Researcher: How does a small protein grip a surface where arginines and acidic side chains sit beside tryptophan, valine and proline? That is the problem at this site on NADPH-dependent 7-cyano-7-deazaguanine reductase from unclassified Elusimicrobiota.

The target sequence is: MTNDEKSKLSRKGLDVRLPEMDVFPNLFPGYRVTLSVPEYTSLCPKTGQPDFGTLTLAYVPGRWCVELKSFKLYIHAYRNVGISYENAVNRVLRDFVRACRPKWACLKGEFTPRGGIRSVVEAESGRRPKGFTRRSEVL

The starting 63-residue minibinder is: GPDYRWAIELLLKGKSPKIREAERQGVAGEEVDAMYDAVLELRAQGFSPEEIIAELLRRFARQ

The two are predicted to dock like this:
């Protein structure tokens, strides 16, 4: 594999065109939204075989909440995307933050094991709110 | 130049501009949010949609 091929593989899935997420006005302060996607699937960038996992997105809304049908369609589009776990979690968070501009957001991807190794990827954007500390988030 | 009028008209309907179009028009997400805050404020003061558009173009279009 040439250096150019390795570079293209490492970036796979970051720039593929996906459906855009919609938002609607947030009318209240002081709450958190958690969205669970238990049937996430994408394609291994090296082999093309399906990868499976659960995505958990938590966010504190700013001016906008994500519209759930558009979020679902955005996530479902990954079934045809060759992308690493790391790139998928980071891209989903990046795209969400661009669309929604939350005060804070965190995305966790928990992927089914491959070769006896279970991967968990976590990404976070913004300042963690003080009023929403949970036992698992204190760690 | 940036099409702030288009963005303001969406915000008057309670919609945010789509990411691709906002980027193409040079409208930053922070500007969208600030304009929306102003829409809410001016509506509460009884301004008409046309008055809100004119005021926001004055504030944000730098013209």
């Amino acid at each position: 594999m040439t250096n150019d091929e390795k570079s293209k593989l490492s970036r796979k899935g970051l720039d593929v065109r996906l459906p855009e997420m919609d938002v609607f006005p947030n009318l209240f302060p002081g709450y958190r939204v958690t969205l669970s996607v238990p049937e996430y699937t994408s394609l291994c960038p090296k082999t093309g075989q399906p990868d499976f996992g659960t995505l958990t997105l938590a966010y504190v809304p700013g001016r906008w909440c994500v519209e759930l049908k558009s979020f679902k369609l955005y996530i479902h589009a990954y079934r045809n995307v060759g992308i690493s776990y790391e790139n998928a979690v980071n891209r989903v968070l990046r795209d969400f933050v661009r669309a929604c501009r939350p005060k804070w957001a965190c995305l966790k991807g928990e992927f089914t094991p491959r070769g006896g190794i279970r991967s968990v990827v976590e990404a976070e954007s913004g300042r963690r709110p003080k009023g929403f500390t949970r036992r698992s988030e204190v760690l | 130049g940036p099409d702030y009028r288009w963005a303001i008209e969406l915000l008057l309907k309670g919609k945010s501009p789509k990411i691709r179009e906002a980027e193409r028009q040079g409208v930053a997400g922070e500007e969208v949010d600030a304009m929306y805050d102003a829409v809410l404020e001016l509506r509460a003061q009884g301004f008409s949609p046309e008055e809100i558009i004119a005021e926001l173009l004055r504030r944000f279009a730098r013209q």

Modeller: Every structure and binding effect here is computed rather than measured, and may be mistaken. Swaps are always in the binder, and each mutant is compared with the baseline, the best design so far.

Researcher: What's the binding verdict on p.Gly29Asp/p.Asp33Tyr?

Modeller: Unfavorable: weaker predicted binding. In the binder's third helix, Gly29 makes a backbone hydrogen bond to target Arg101, while Asp33 salt-bridges that arginine and hydrogen-bonds to target Trp64. The mutant cannot be placed reliably. Tyrosine lacks the charge for that bridge, though either swap could be responsible.

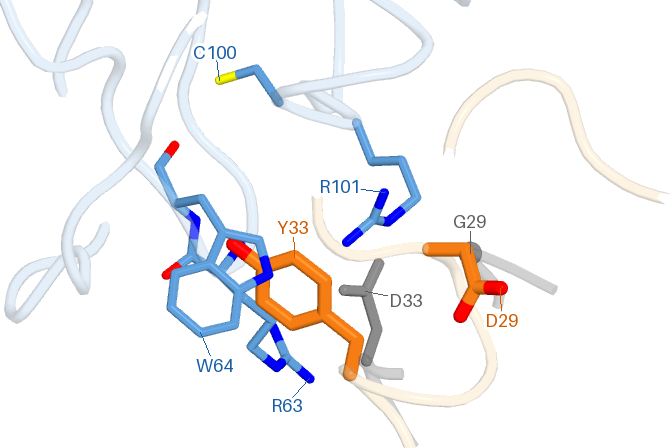
Swaps p.Gly29Asp/p.Asp33Tyr overlaid on the baseline pose, with old side chains gray, new ones orange, and target Arg63, Trp64 and Arg101 blue. Dashes in these pictures mark polar contacts in a single prediction; the text counts only contacts that most of the models share.

Researcher: Is p.Arg20Lys/p.Tyr36Glu predicted to improve on the baseline?

Modeller: No, a large step backward. Binder Arg20, in the second helix, pairs with target Glu20, and binder Tyr36 lies against target Pro25, Arg63 and Trp64. No dependable pose emerges. Lysine keeps the positive charge, but glutamate probably makes a poor substitute for an aromatic face.

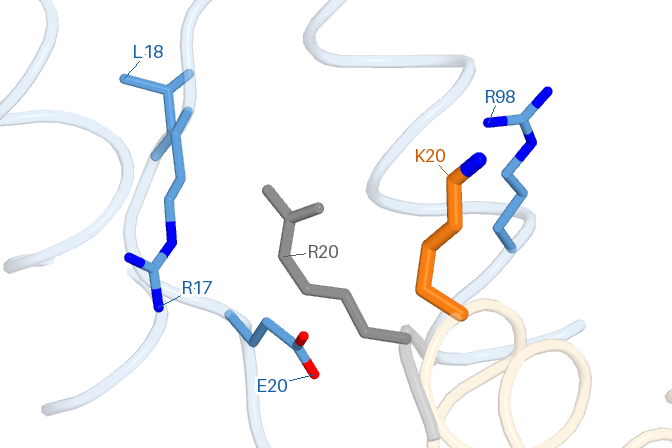
Swap p.Arg20Lys overlaid near target Arg17 and Glu20.

Researcher: I say p.Ile19Ala/p.Arg20Lys/p.Asp33Tyr/p.Tyr36Met would impair recognition. True?

Modeller: True, predicted recognition suffers badly. Binder Ile19 rests on target Arg98 and Ala99. Shortening it while removing the Asp33 carboxylate and Tyr36 ring may loosen several binder footholds together, although the new arrangement is uncertain.

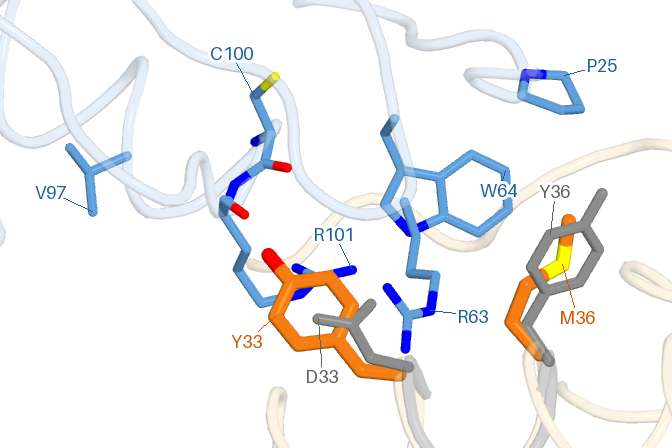
Swaps p.Asp33Tyr/p.Tyr36Met overlaid near target Pro25, Arg63, Trp64 and Arg101.

Researcher: What's the verdict on p.Lys15Glu/p.Ser16Asp/p.Arg20Lys/p.Val32Thr?

Modeller: Unfavorable: much weaker predicted binding, with no settled geometry. In the binder's loop, Ser16 sits against target Trp64, which binder Lys15 and Val32 only graze. Two new acids may be unwelcome beside that ring and target Asp22.

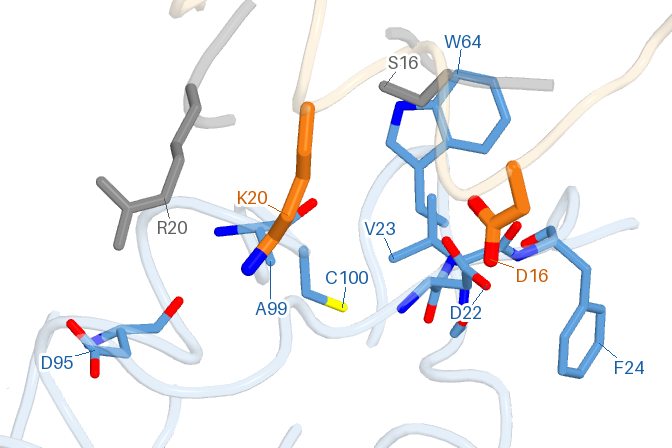
Swaps p.Ser16Asp/p.Arg20Lys overlaid, with target Asp22, Val23 and Trp64.

Researcher: Does p.Leu11Lys/p.Arg20Ala/p.Glu23Val beat the baseline?

Modeller: No, it is predicted to fall far behind. Binder Leu11, in the first helix, covers part of target Trp64, and binder Glu23 skims target Arg98. The new contacts are unclear, but lysine puts charge at a nonpolar contact, and alanine cannot salt-bridge target Glu20.

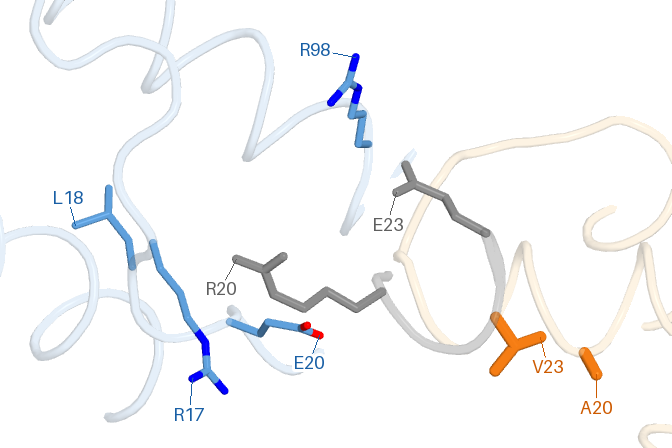
Swaps p.Arg20Ala/p.Glu23Val overlaid near target Arg17, Glu20 and Arg98.

Researcher: Is it true that p.Leu11Tyr/p.Glu23Asp/p.Glu30Phe/p.Val32Ile would impair recognition?

Modeller: True, modelled recognition drops sharply, leaving no trustworthy pose. Of the four original residues, only Leu11 has a substantial contact, with target Trp64. Tyrosine might crowd it, but that swap is not isolated.

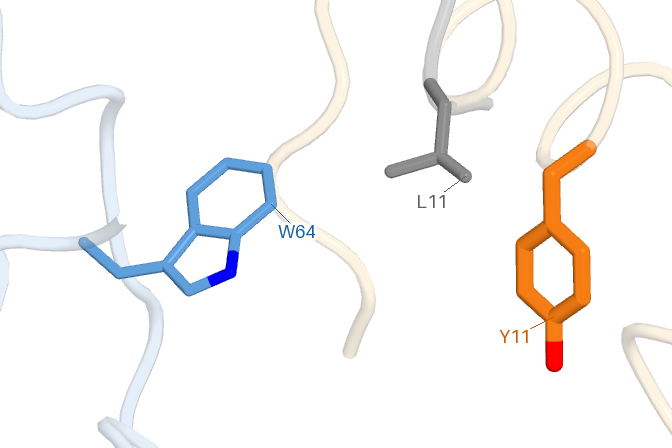
Swap p.Leu11Tyr overlaid beside target Trp64.

Researcher: And the verdict on p.Glu30Gln/p.Val32Ala/p.Asp33Asn?

Modeller: Unfavorable: far weaker expected binding. Binder Glu30 and Val32 brush target Arg101, while binder Asp33 bridges to it. The mutant's placement is unresolved. Amides keep roughly the acids' shapes without their charge, so charge may matter here, though trimming the valine could contribute.

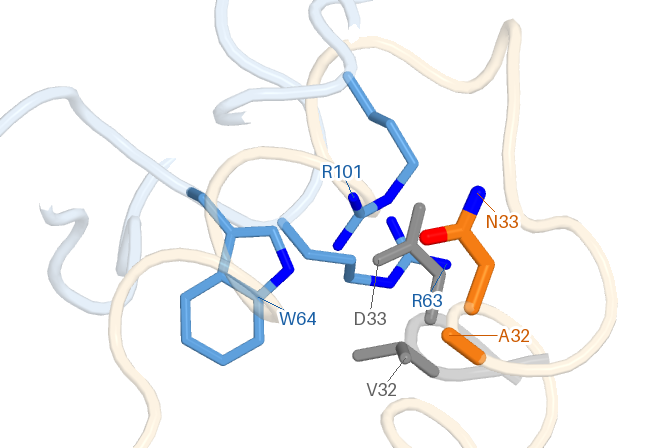
Swaps p.Val32Ala/p.Asp33Asn overlaid near target Arg63, Trp64 and Arg101.

Researcher: Would p.Ser16Pro/p.Ile19Pro/p.Val32Ile be an improvement?

Modeller: No, roughly equal in the prediction. Binder Pro16 reaches target Val23 as well as Trp64. Binder Pro19 still meets target Arg98 and Ala99 but, lacking an amide hydrogen, loses the backbone hydrogen bond to target Glu20. Binder Ile32 stays peripheral, and Asp33 gains a salt bridge and backbone hydrogen bond to target Arg63. Gains and losses may cancel.

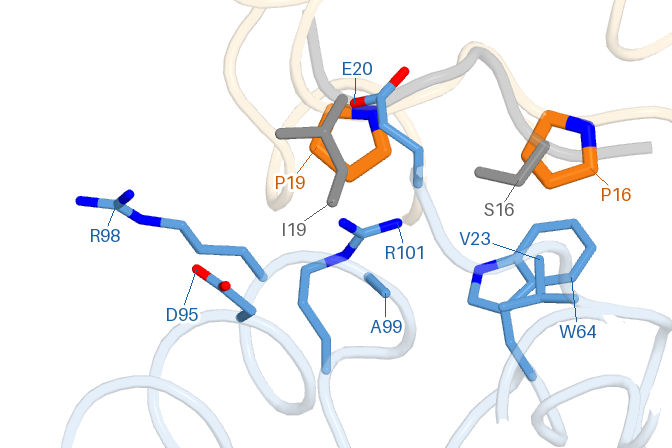
Swaps p.Ser16Pro/p.Ile19Pro with target Val23, Trp64, Arg98 and Ala99.

Researcher: Suppose I claim p.Lys13Gln/p.Ser16Pro/p.Ile19Pro/p.Gly29Ala impairs recognition. True?

Modeller: Not true; predicted recognition stays steady. Binder Pro16 again adds target Val23, and binder Asp33 bridges to target Arg63, but binder Pro19 makes only glancing contacts. Binder Ala29 trades a backbone hydrogen bond for packing against target Arg101, and position 13 has no lasting contact. The starting design remains the baseline.

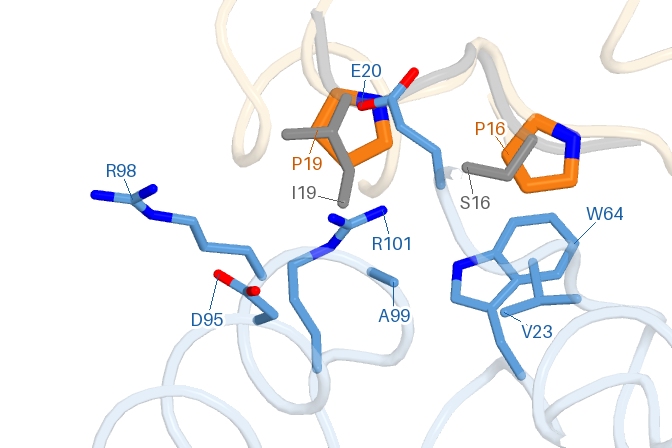
Swaps p.Ser16Pro/p.Ile19Pro with target Glu20, Val23, Trp64 and Arg98.

Researcher: What's the binding verdict on p.Ile19Pro/p.Tyr36Trp?

Modeller: Favorable: stronger predicted binding, and both swaps enter the baseline. Like tyrosine, binder Trp36 lies against target Pro25, Arg63 and Trp64, and its larger ring may cover them better. Binder Pro19 keeps the packing but loses the backbone bond, while Asp33 gains the bridge to target Arg63. The earlier Pro19 mutants only break even, which points toward tryptophan without isolating it.

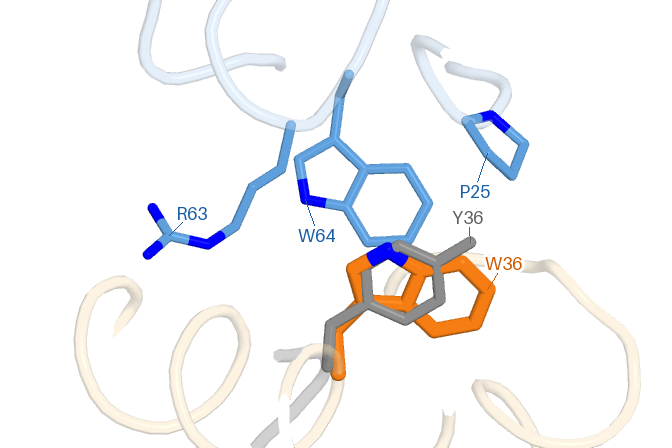
Swap p.Tyr36Trp with target Pro25, Arg63 and Trp64.

Researcher: Is p.Lys18Arg/p.Glu21Phe/p.Asp37Ala expected to improve on that?

Modeller: No, a large step backward, without a reliable pose. Binder Lys18 leans on target Glu20, which binder Glu21 hardly reaches. Binder Asp37 salt-bridges target Arg63, so alanine's inability to do so is one plausible cost.

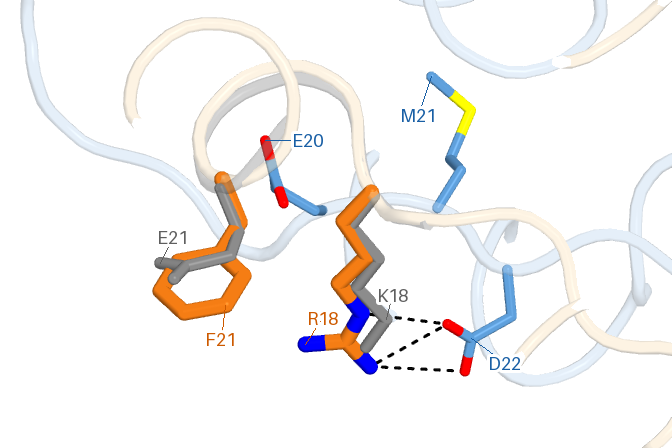
Swaps p.Lys18Arg/p.Glu21Phe with target Glu20, Met21 and Asp22.

Researcher: True or not: p.Gly14Met/p.Arg20Trp would impair recognition?

Modeller: True, severely so in the prediction, and the docking is uncertain. Binder Gly14 lies at the edge of target Pro25 and Trp64, where a side chain might distort the binder's loop. Tryptophan also removes the positive charge beside target Glu20.

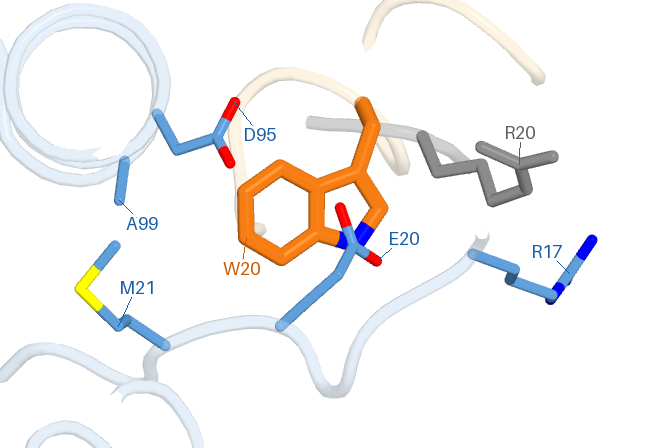
Swap p.Arg20Trp overlaid near target Arg17 and Glu20.

Researcher: Your verdict on p.Gly14Ala/p.Lys18Ile/p.Asp33Glu?

Modeller: Unfavorable: much weaker computed binding. Binder Asp33 now bridges target Arg63 and Arg101 while hydrogen-bonding to target Trp64. Glutamate keeps the charge, but its extra carbon may misalign that network. Without a credible pose, the two loop swaps remain suspects too.

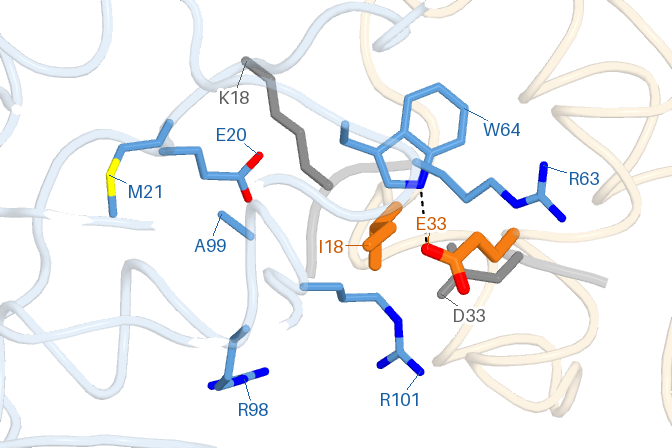
Swaps p.Lys18Ile/p.Asp33Glu with target Glu20, Arg63, Trp64 and Arg101.

Researcher: Does p.Trp6Tyr/p.Ser16Pro/p.Arg20Ser/p.Ala28Ser improve on the baseline?

Modeller: Yes, a predicted improvement, and all four carry forward. Binder Pro16 spans target Val23 and Trp64, nonpolar partners suited to its ring. Binder Ser20 hydrogen-bonds to target Glu20 and removes a like charge near target Arg17, while binder Glu23 gains a bridge to target Arg98. Positions 6 and 28 make no steady contact. No single swap can take the credit.

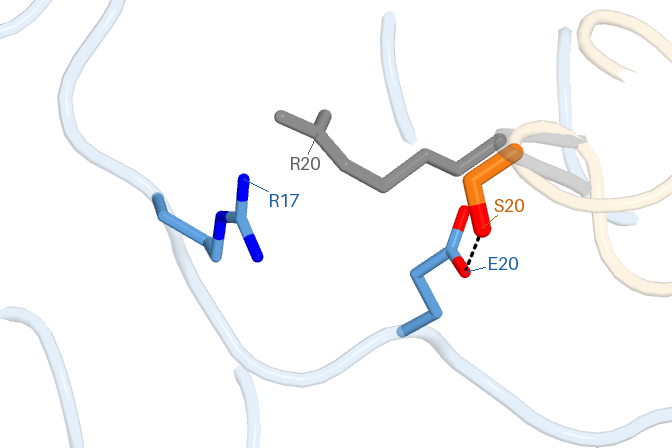
Swap p.Arg20Ser with target Arg17 and Glu20.

Researcher: I propose that p.Glu23Leu/p.Gly29Asp would impair recognition. True?

Modeller: True, predicted recognition is impaired. Leucine gives up the bridge to target Arg98. Binder Asp29 packs against and salt-bridges target Arg101, but glycine's backbone hydrogen bond disappears. The new ion pair apparently does not repay those losses.

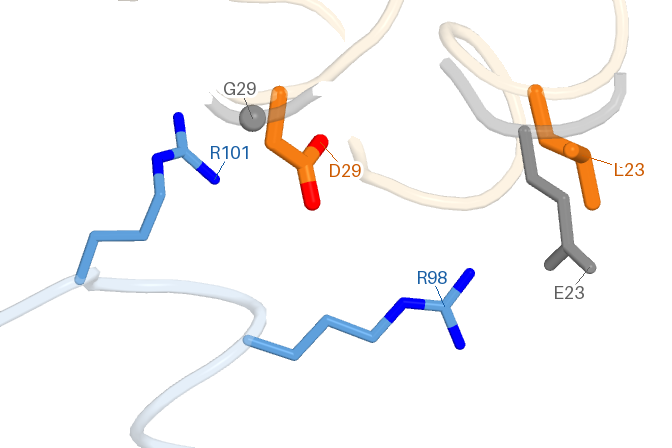
Swaps p.Glu23Leu/p.Gly29Asp with target Arg98 and Arg101.

Researcher: What's the verdict on p.Ala7Met/p.Ser20Arg/p.Ala22Leu?

Modeller: Favorable: stronger predicted binding, making this the baseline. Restored binder Arg20 salt-bridges target Glu20 and hydrogen-bonds to the backbone of target Leu18, despite nearby target Arg17. Binder Leu22 grazes target Arg101, binder Met7 has no steady contact, and binder Lys18 adds packing on target Asp22. The binder loses its Glu23 bridge and Asp37's packing on target Arg63. Since both removing and restoring arginine accompany gains, the companion swaps probably matter.

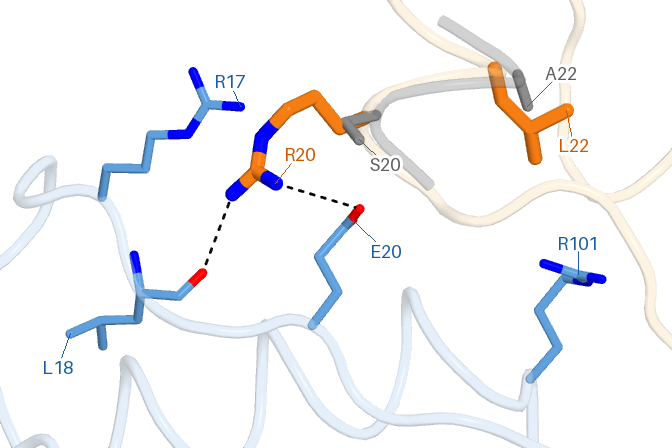
Swaps p.Ser20Arg/p.Ala22Leu with target Arg17, Leu18, Glu20 and Arg101.

Researcher: Is p.Pro16Glu/p.Arg20Phe predicted to be an improvement?

Modeller: No, a major setback, with no convincing placement. Glutamate puts charge where proline meets target Val23 and Trp64, and phenylalanine cannot reproduce arginine's side-chain polar bonds. Both changes plausibly hurt.

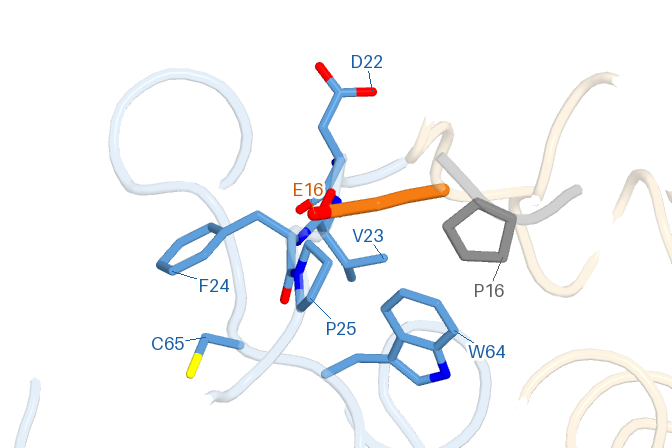
Swap p.Pro16Glu overlaid near target Asp22, Val23 and Trp64.

Researcher: Is it true that p.Lys18Ile/p.Val32Ile/p.Asp33Glu/p.Asp37Tyr would impair recognition?

Modeller: True, predicted recognition is greatly impaired. Binder Val32 is marginal, but Lys18 bridges to target Asp22 and binder Asp37 to target Arg63. The new pose is undetermined; removing both charges while lengthening binder Asp33 probably disrupts several ion pairs.

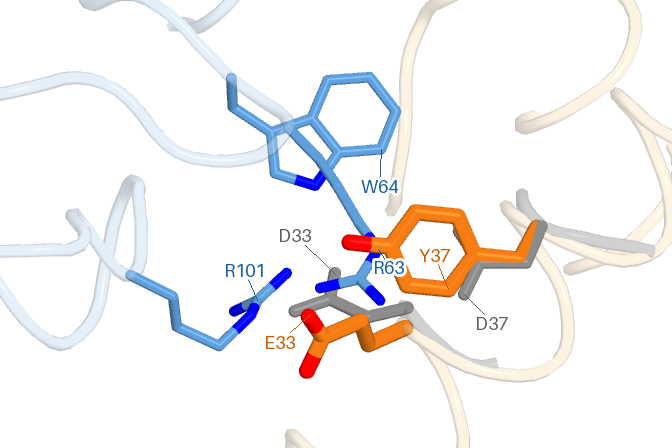
Swaps p.Asp33Glu/p.Asp37Tyr overlaid near target Arg63, Trp64 and Arg101.

Researcher: Which design is best overall?

Modeller: The one carrying p.Trp6Tyr/p.Ala7Met/p.Ser16Pro/p.Ile19Pro/p.Ala22Leu/p.Ala28Ser/p.Tyr36Trp. It is predicted to bind far better than the start, with a confidently modelled interface.

Its sequence is: GPDYRYMIELLLKGKPPKPRELERQGVSGEEVDAMWDAVLELRAQGFSPEEIIAELLRRFARQ

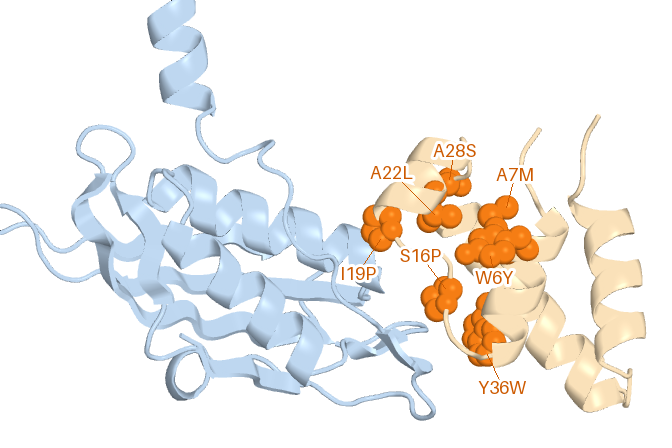
The final complex, with the target pale blue, the binder pale orange, and side chains differing from the start as orange spheres.

Researcher: What does this target want from a binder?

Modeller: The predictions favor nonpolar cover around target Trp64 from binder Leu11, Pro16 and Trp36, with binder Pro19 against target Arg98 and Ala99. They favor short acids at binder positions 33 and 37 for target Arg63, with Asp33 and the Gly29 backbone also holding target Arg101. Binder Lys18 and Arg20 complement target Asp22 and Glu20, although serine also serves at binder position 20.

They disfavor mutants with acids at binder positions 16, 29 or 36, aromatics at 20, or replacements for Leu11, Gly14, Lys18, Asp33 or Asp37, even conservative ones at 33. Every mutant combines swaps, so each single-position preference remains an inference.